Nanobody designs against a fibronectin type-III domain of human collagen alpha-1(XX)

Target sequence: PRHLGFSDVSHDAARVFWEGAPRPVRLVRVTYVSSEGGHSGQTEAPGNATSATLGPLSSSTTYTVRVTCLYPGGGSSTLTGRVTTKKA

Starting nanobody, numbered sequentially along the chain: QVQLVETGGGLVQAGGSLRLSCAASGRTIRNFWLAWFRQAPGTEREFVALIGRRGSTEYADSVKGRFVISRDNDKNMAYLQMNSLKSEDTAIYYCGALEVTDGDYTINEDTFDYWGQGTQVTVSS

Modelled complex:
């Protein structure tokens, strides 16, 4: 992954988008953690995915989002971004 | 500076197809994310499709499976192939360009650095 884009941001969800890696990816792991801590989530996506849905999220809350591409034979790469949900 | 000009809009019957083009000039689009947004009367400009520098795409749920965004960096062009058109697709369609640097982006009309003037798409029943 290179840069994260966030779309369809609402009070309880967001879409995260990343540019695909220049090599095959076995699995993509997406994690999100609220800035105050204590709230977190994780989802996995197929290696060819370039987007995922984040949620359910708390309103008016900033999350640190990490997208990790896991490669065949080992190794990984990670991109970090932040997104803030809307007021409810 | 990047100038964007959309073409290819027009009147089309429901169920039909239309291909929009976005010609860029001034600078190469190679380091830009490119997007199509649309605006119907009385609404905000809404996201339609996004394509990253190496061809990764994201679509609004309302067009997923029907629209295809593409780019041709050598010709400095972006395209939106619209299939299975519905009356609710009637809108002015805008091409946008976002120069990608370090950081992350929220994808909305305020994020994009450059916009075209738009092209009208009208879908008749």
């Amino acid at each position: 992954p290179r840069h994260l884009g966030f779309s369809d941001v609402s009070h309880d969800a967001a879409r995260v988008f990343w540019e695909g890696a220049p090599r095959p990816v076995r699995l993509v792991r997406v994690t999100y953690v609220s800035s105050e801590g204590g709230h977190s989530g994780q989802t996995e996506a197929p290696g060819n995915a370039t987007s995922a849905t984040l949620g359910p999220l708390s309103s008016s809350t900033t999350y640190t989002v990490r997208v990790t591409c896991l490669y065949p034979g080992g190794g990984s790469s990670t991109l970090t971004g932040r997104v803030t949900t809307k007021k409810a | 500076q990047v100038q964007l000009v959309e073409t290819g809009g027009g009147l089309v019957q429901a169920g039909g197809s239309l291909r929009l083009s976005c010609a860029a000039s001034g600078r190469t689009i190679r380091n830009f994310w490119l997007a199509w947004f649309r605006q119907a009367p009385g609404t905000e400009r809404e996201f339609v499709a996004l394509i990253g520098r190496r061809g990764s795409t994201e679509y609004a749920d309302s067009v997923k499976g029907r629209f295809v965004i593409s780019r041709d960096n050598d010709k400095n062009m972006a395209y939106l192939q619209m299939n299975s058109l519905k009356s609710e697709d009637t809108a002015i369609y805008y091409c946008g360009a976002l120069e990608v640097t370090d950081g992350d982006y929220t994808i909305n009309e305020d994020t994009f650095d450059y916009w075209g003037q738009g092209t009208q798409v009208t879908v008749s029943s």

Every structure and binding effect described here is a computed prediction rather than a measurement.

1. The starting nanobody is our template, and in its CDR3, Y105 forms backbone hydrogen bonds with target L4 and F6. Does Y105→F gain or lose predicted affinity? It loses a great deal, and no reliable bound structure emerges. Only a hydroxyl is removed, so those backbone contacts do not explain the result.

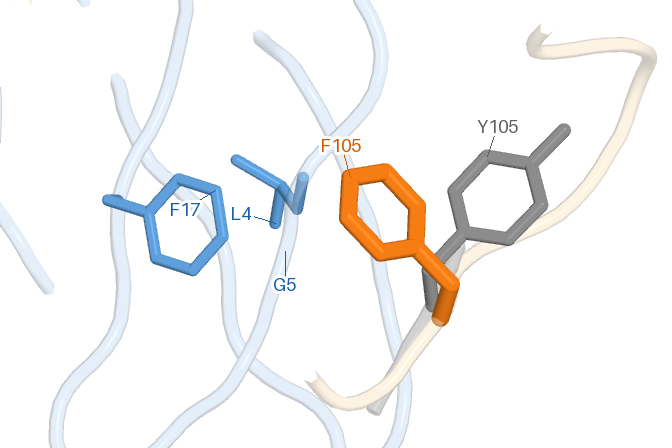
Y105→F near target L4, G5 and F17, with the old side chain gray, the new one orange and target residues blue. Only one of the repeated predictions is pictured each time, with dashes for its possible hydrogen bonds; a bond that most other predictions lack is treated as absent in the text.

2. In CDR1, W33 lies against target H3, G5, F17 and E19, and hydrogen-bonds to E19. Does W33→G cost us anything in predicted binding? Yes, heavily, and the complex can no longer be modelled with confidence. Removing the whole side chain may leave a gap or make the loop too flexible.

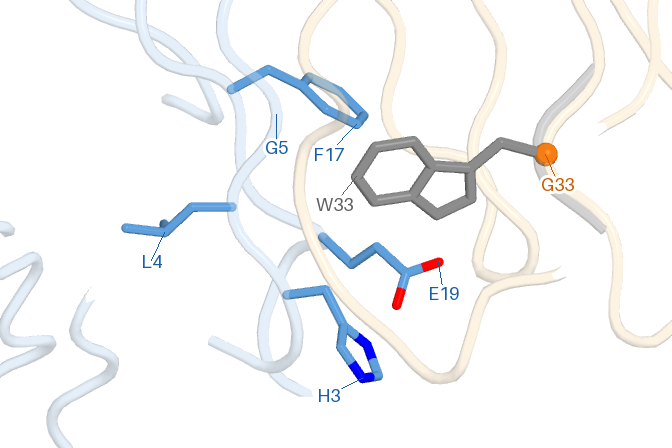
W33→G, laid onto the template's pose, near target H3, G5, F17 and E19.

3. T106 in CDR3 only grazes target F6 and V9. Might T106→Y make this a weaker binder? It is predicted to be stronger, in fact, and becomes the template. The tyrosine packs against target V9 and V83 and hydrogen-bonds to the backbone of T84. A long aromatic side chain with a polar tip probably reaches a greasy patch that threonine cannot.

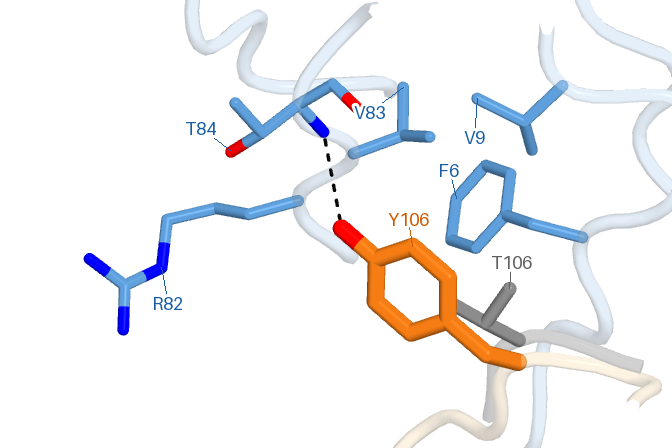
T106→Y near target F6, V9, V83 and T84.

4. E58 in CDR2 has a salt bridge to target R15, a hydrogen bond to S51 and contact with F17. So if we introduce E58→H, does predicted binding go down? No, it rises sharply, and we keep the swap. Histidine packs against target R15, F17 and S51 and hydrogen-bonds to S7. Binder T57 and Y59 gain backbone hydrogen bonds to target T50 and R15, respectively, while binder D61 takes over the salt bridge. A bulky, uncharged residue seems to let this stretch settle closer.

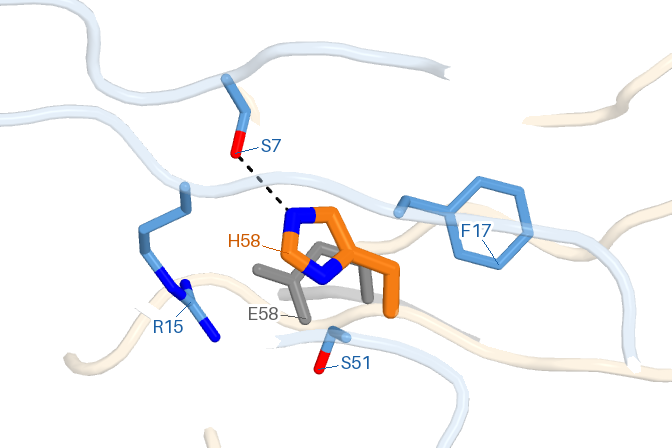
E58→H near target S7, R15, F17 and S51.

5. Besides the contacts H58 has just made, the template has CDR3 D104 touching target L4 and F6 and hydrogen-bonding to the backbone of R82. Tell me whether H58→S with D104→V gains or loses affinity. The predicted loss is large. Serine keeps only target F17, valine keeps only F6, and binder Y106 leaves target V9. Thinner packing at both sites is a plausible cause, though we cannot divide the blame.

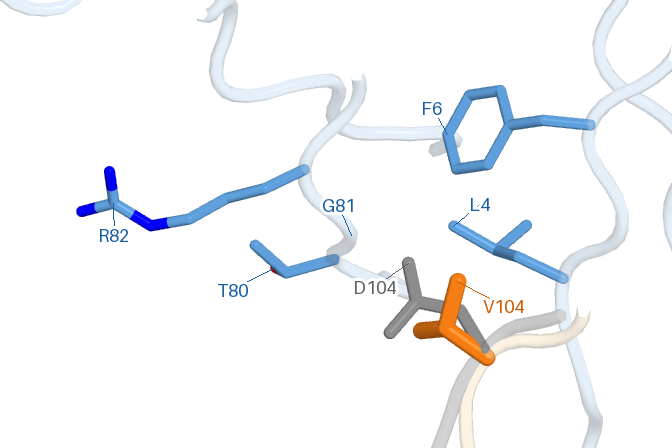
D104→V near target L4, F6, G81 and R82.

6. S56 in CDR2 sits against target F17, E19 and T50 and hydrogen-bonds to the backbone of G20. Is there a cost to S56→A? Yes, predicted binding falls. Alanine still touches target F17 and T50 but loses E19 and the bond to G20. The hydroxyl probably helps fasten CDR2 to this target loop.

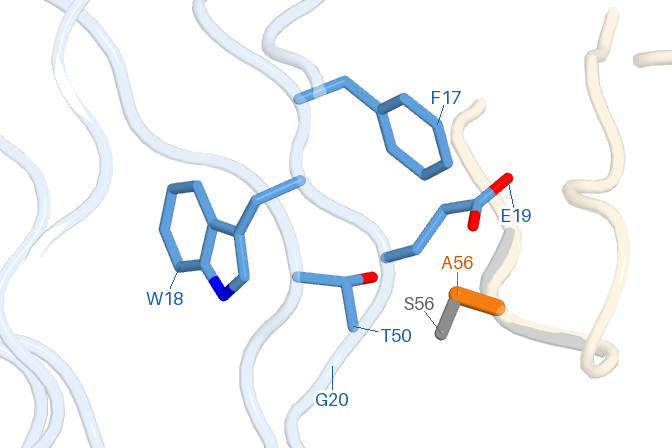
S56→A near target F17, E19, G20 and T50.

7. In CDR3, V100 and Y105 both touch target H3, and Y105 retains its backbone bonds to L4 and F6. Would V100→Q with Y105→D weaken the binder? Yes, greatly in the prediction, which finds no dependable pose. Trading a ring for a charge beside the target strand may be costly, but the glutamine could also contribute.

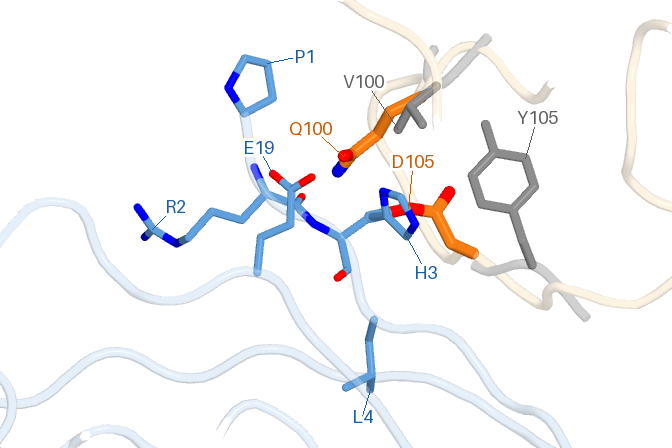
V100→Q and Y105→D near target R2, H3, L4 and E19.

8. In CDR2, G52 brushes target F17 and E19, and Y59 has its backbone bond to R15; Y105 still pairs with target L4 and F6. If we introduce G52→Y, Y59→L and Y105→H, does predicted binding go down? Yes, steeply, and the nanobody shifts on the target. Y52 packs against target E19 and bonds to its backbone, but L59 has no lasting contact and H105 loses its bond to F6. Binder W33 also loses target G5, F17 and its bond to E19. Crowding at 52 might drive the shift, though no swap is isolated.

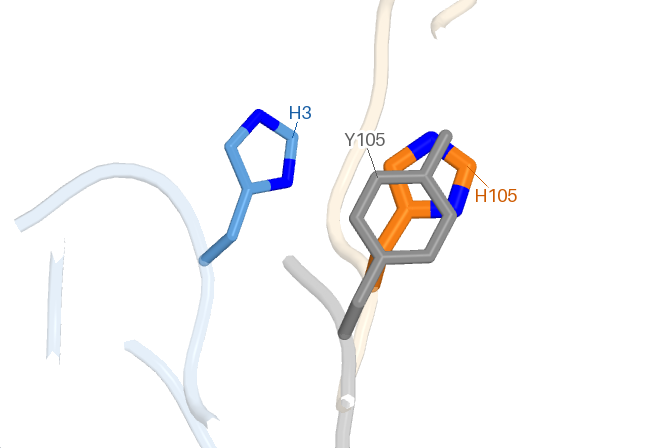
Y105→H near target H3, with the old binder laid onto the new pose.

9. Take again Y59, bonded to target R15, and Y105, paired with target L4 and F6. Does Y59→R with Y105→L gain or lose predicted affinity? It loses badly, leaving no trustworthy pose. Arginine might be repelled by target R15, and leucine may fit the strand less well than tyrosine, but both explanations are conjecture.

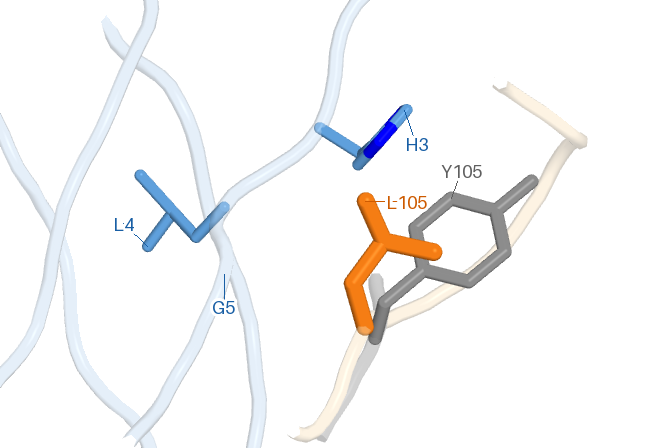
Y105→L near target H3, L4 and G5.

10. R53 in CDR2 holds target E19 through packing, a salt bridge and a backbone hydrogen bond, while H58 touches target S7, R15, F17 and S51. Do R53→L and H58→L cost us anything? No, predicted binding improves, and this is the new template. L53 keeps the backbone bond, binder R54 adds another to target E19, and L58 packs against R15 and F17. Hydrophobic bulk may suffice at 58, and the salt bridge at 53 seems dispensable, although neither swap earns the credit alone.

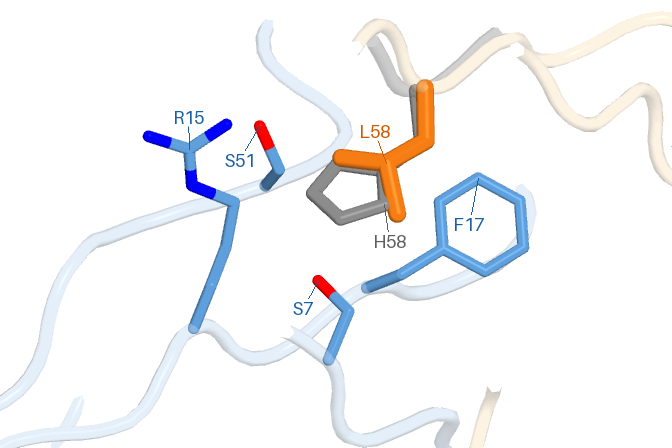
H58→L near target S7, R15, F17 and S51.

11. L53 now reaches target E19 only through its backbone, while Y106 covers target V9 and V83 and bonds to T84. I wonder whether L53→F with Y106→L makes a weaker binder? Yes, it is modelled as weaker. F53 preserves the backbone bond, but L106 merely skims target F6 and V9, as threonine did. Losing tyrosine's reach is the likelier cause, though the swaps come together.

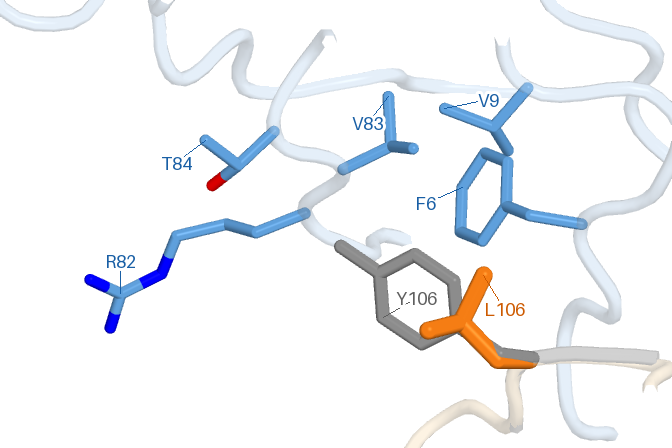
Y106→L near target F6, V9, V83 and T84.

12. L50 in CDR2 rests against target F17. So with L50→T, does predicted binding go down? Yes, by a wide margin. Threonine still touches target F17, so the contacts alone do not explain the drop. Perhaps a smaller, more polar side chain covers the aromatic ring less well.

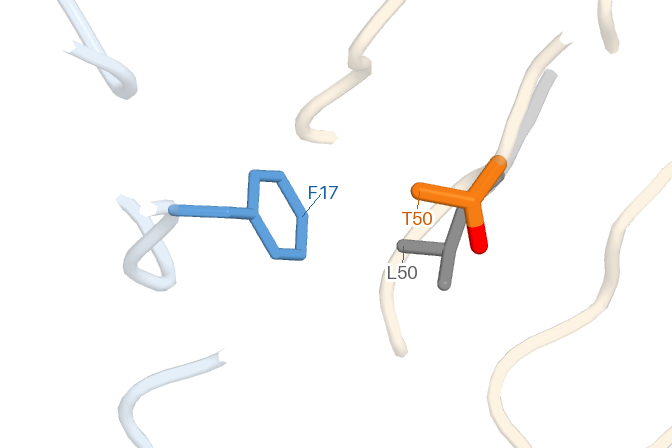
L50→T beside target F17.

13. In this template, W33 packs against target H3, G5 and F17 and hydrogen-bonds to E19. Tell me, does W33→Y gain or lose affinity? It is predicted to lose. Tyrosine makes only glancing contact with target H3 and E19, although binder S56 picks up a hydrogen bond to E19. The smaller ring apparently cannot reproduce tryptophan's fit.

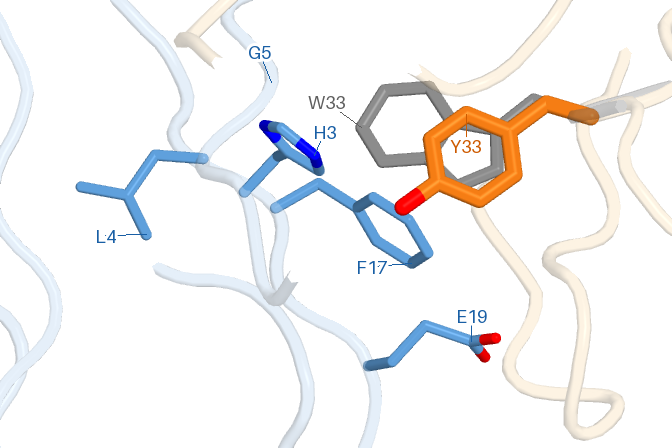
W33→Y near target H3, G5, F17 and E19.

14. W33 still has those contacts, whereas E109 and F112 in CDR3 make no persistent contact with the target. What do W33→R, E109→R and F112→M cost us? Nothing; predicted binding gains, and all three enter the template. None of the new side chains touches the target steadily. Binder R54 and S56 add hydrogen bonds to target E19, while binder V100, D104 and I107 lose some packing. The benefit may come indirectly, through loop shape or charge, and cannot be assigned to one swap. Tryptophan is evidently replaceable in this combination.

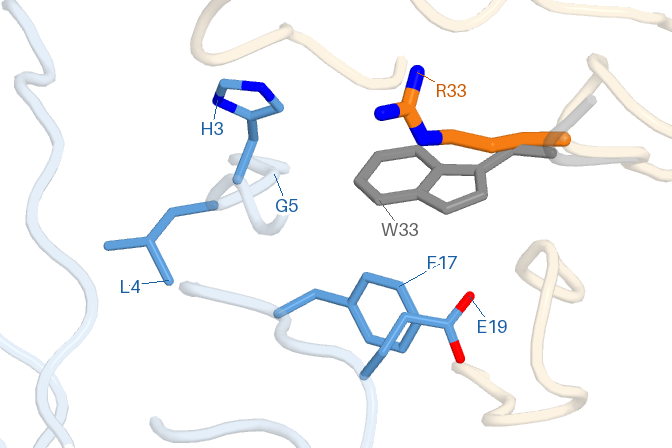
W33→R near target H3, G5, F17 and E19.

15. In CDR2, G52 grazes target E19 and T57 has its backbone bond to T50; in CDR3, Y106 reaches target V9, V83 and T84. Might G52→R, T57→L and Y106→Q weaken the binder? Yes, the predicted weakening is severe, and no pose can be trusted. Crowding at 52 and losing the ring at 106 would both fit earlier designs, but their shares, and that of L57, are unknown.

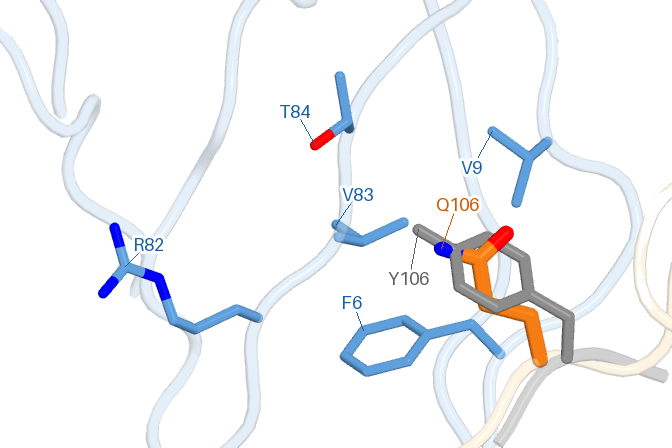
Y106→Q near target F6, V9, V83 and T84.

16. R54 in CDR2 packs against target E19 and makes hydrogen bonds with E19 and G20, while D104 touches target F6 and G81 and bonds to the backbone of R82. If we introduce R54→G and D104→E, does predicted binding go down? No, it holds about steady, and the template stays. Glycine keeps a backbone bond to target E19, and glutamate packs against F6, G81 and R82 without the hydrogen bond. The arginine side chain may matter little, unless the swaps offset each other.

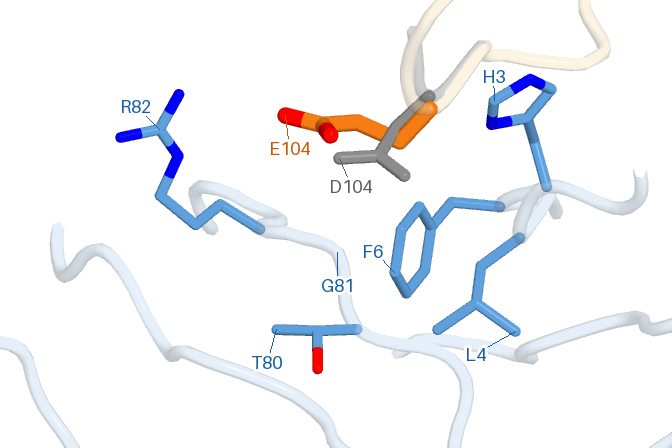
D104→E near target F6, G81 and R82.

17. R54 therefore still holds target E19 and G20, and Y105 lies along target H3, L4 and G5 with backbone bonds to L4 and F6. Does R54→Y with Y105→N gain or lose predicted affinity? It loses. Y54 packs against target R2 and E19 and keeps its backbone bond. N105 retains only the bond to target F6, and neighboring binder D104 lets go of F6, G81 and R82. Loosening of CDR3 is the likelier explanation, though Y54 may contribute.

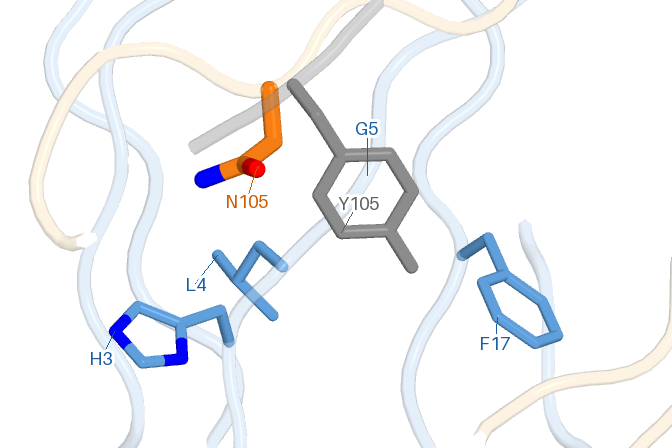
Y105→N near target H3, L4 and G5.

18. D102 in CDR3 has only a fleeting contact with target H3. Does D102→P cost us anything? No, predicted binding is essentially unchanged, and we leave the template as it is. Proline touches target H3 just as lightly, and binder D104 regains contact with L4. This peripheral position seems to tolerate a rigid, uncharged residue.

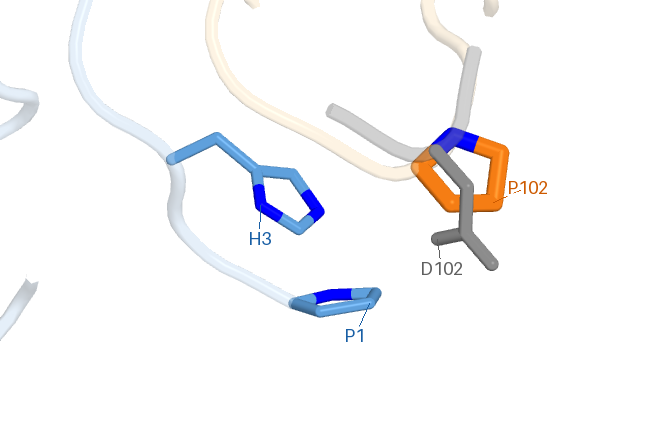
D102→P near target P1 and H3.

The best design overall is design 14, which carries W33→R, R53→L, E58→L, T106→Y, E109→R and F112→M relative to the start. It is predicted to bind far better than the starting nanobody, with a confidently modelled interface.

Final sequence: QVQLVETGGGLVQAGGSLRLSCAASGRTIRNFRLAWFRQAPGTEREFVALIGLRGSTLYADSVKGRFVISRDNDKNMAYLQMNSLKSEDTAIYYCGALEVTDGDYYINRDTMDYWGQGTQVTVSS

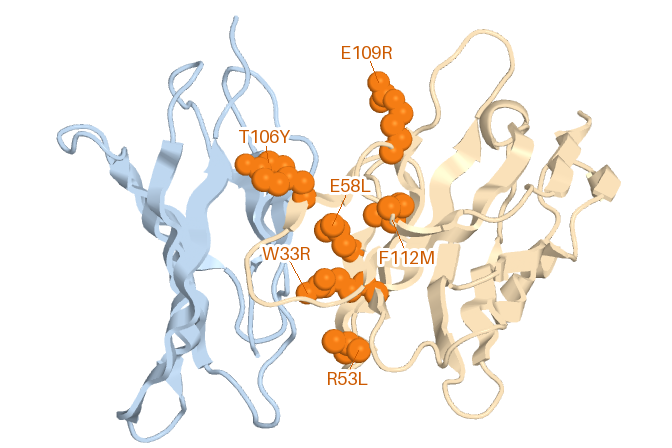
The final complex, with the target pale blue, the binder pale orange and side chains that differ from the start as orange spheres.

What does this target want from a binder? The predictions favor a CDR3 that pairs backbone to backbone with target L4 and F6, through binder Y105 and I107. They favor tyrosine at 105: every design replacing it fares worse, although only the phenylalanine swap is tested alone. They also favor tyrosine at 106, long enough to cover target V9 and V83 and bond to T84.

In CDR2, the predictions favor hydrophobic L50 and a bulky, uncharged residue at 58, leucine or histidine, against target F17. Serine at 56 supplies a hydroxyl for the target's E19–G20 loop. Backbone bonds from binder 53, 54, 57 and 59, together with the salt bridge from D61 to target R15, complete this surface.

Positions 53, 54 and 102 appear more forgiving, and 104 accepts glutamate alongside G54. The predictions argue against threonine at 50, alanine at 56 and glycine or tyrosine at 33, where arginine is supported only together with R109 and M112. Large residues at 52, replacements for Y59 and smaller residues in place of Y106 also look unfavorable, though that evidence comes entirely from combined swaps.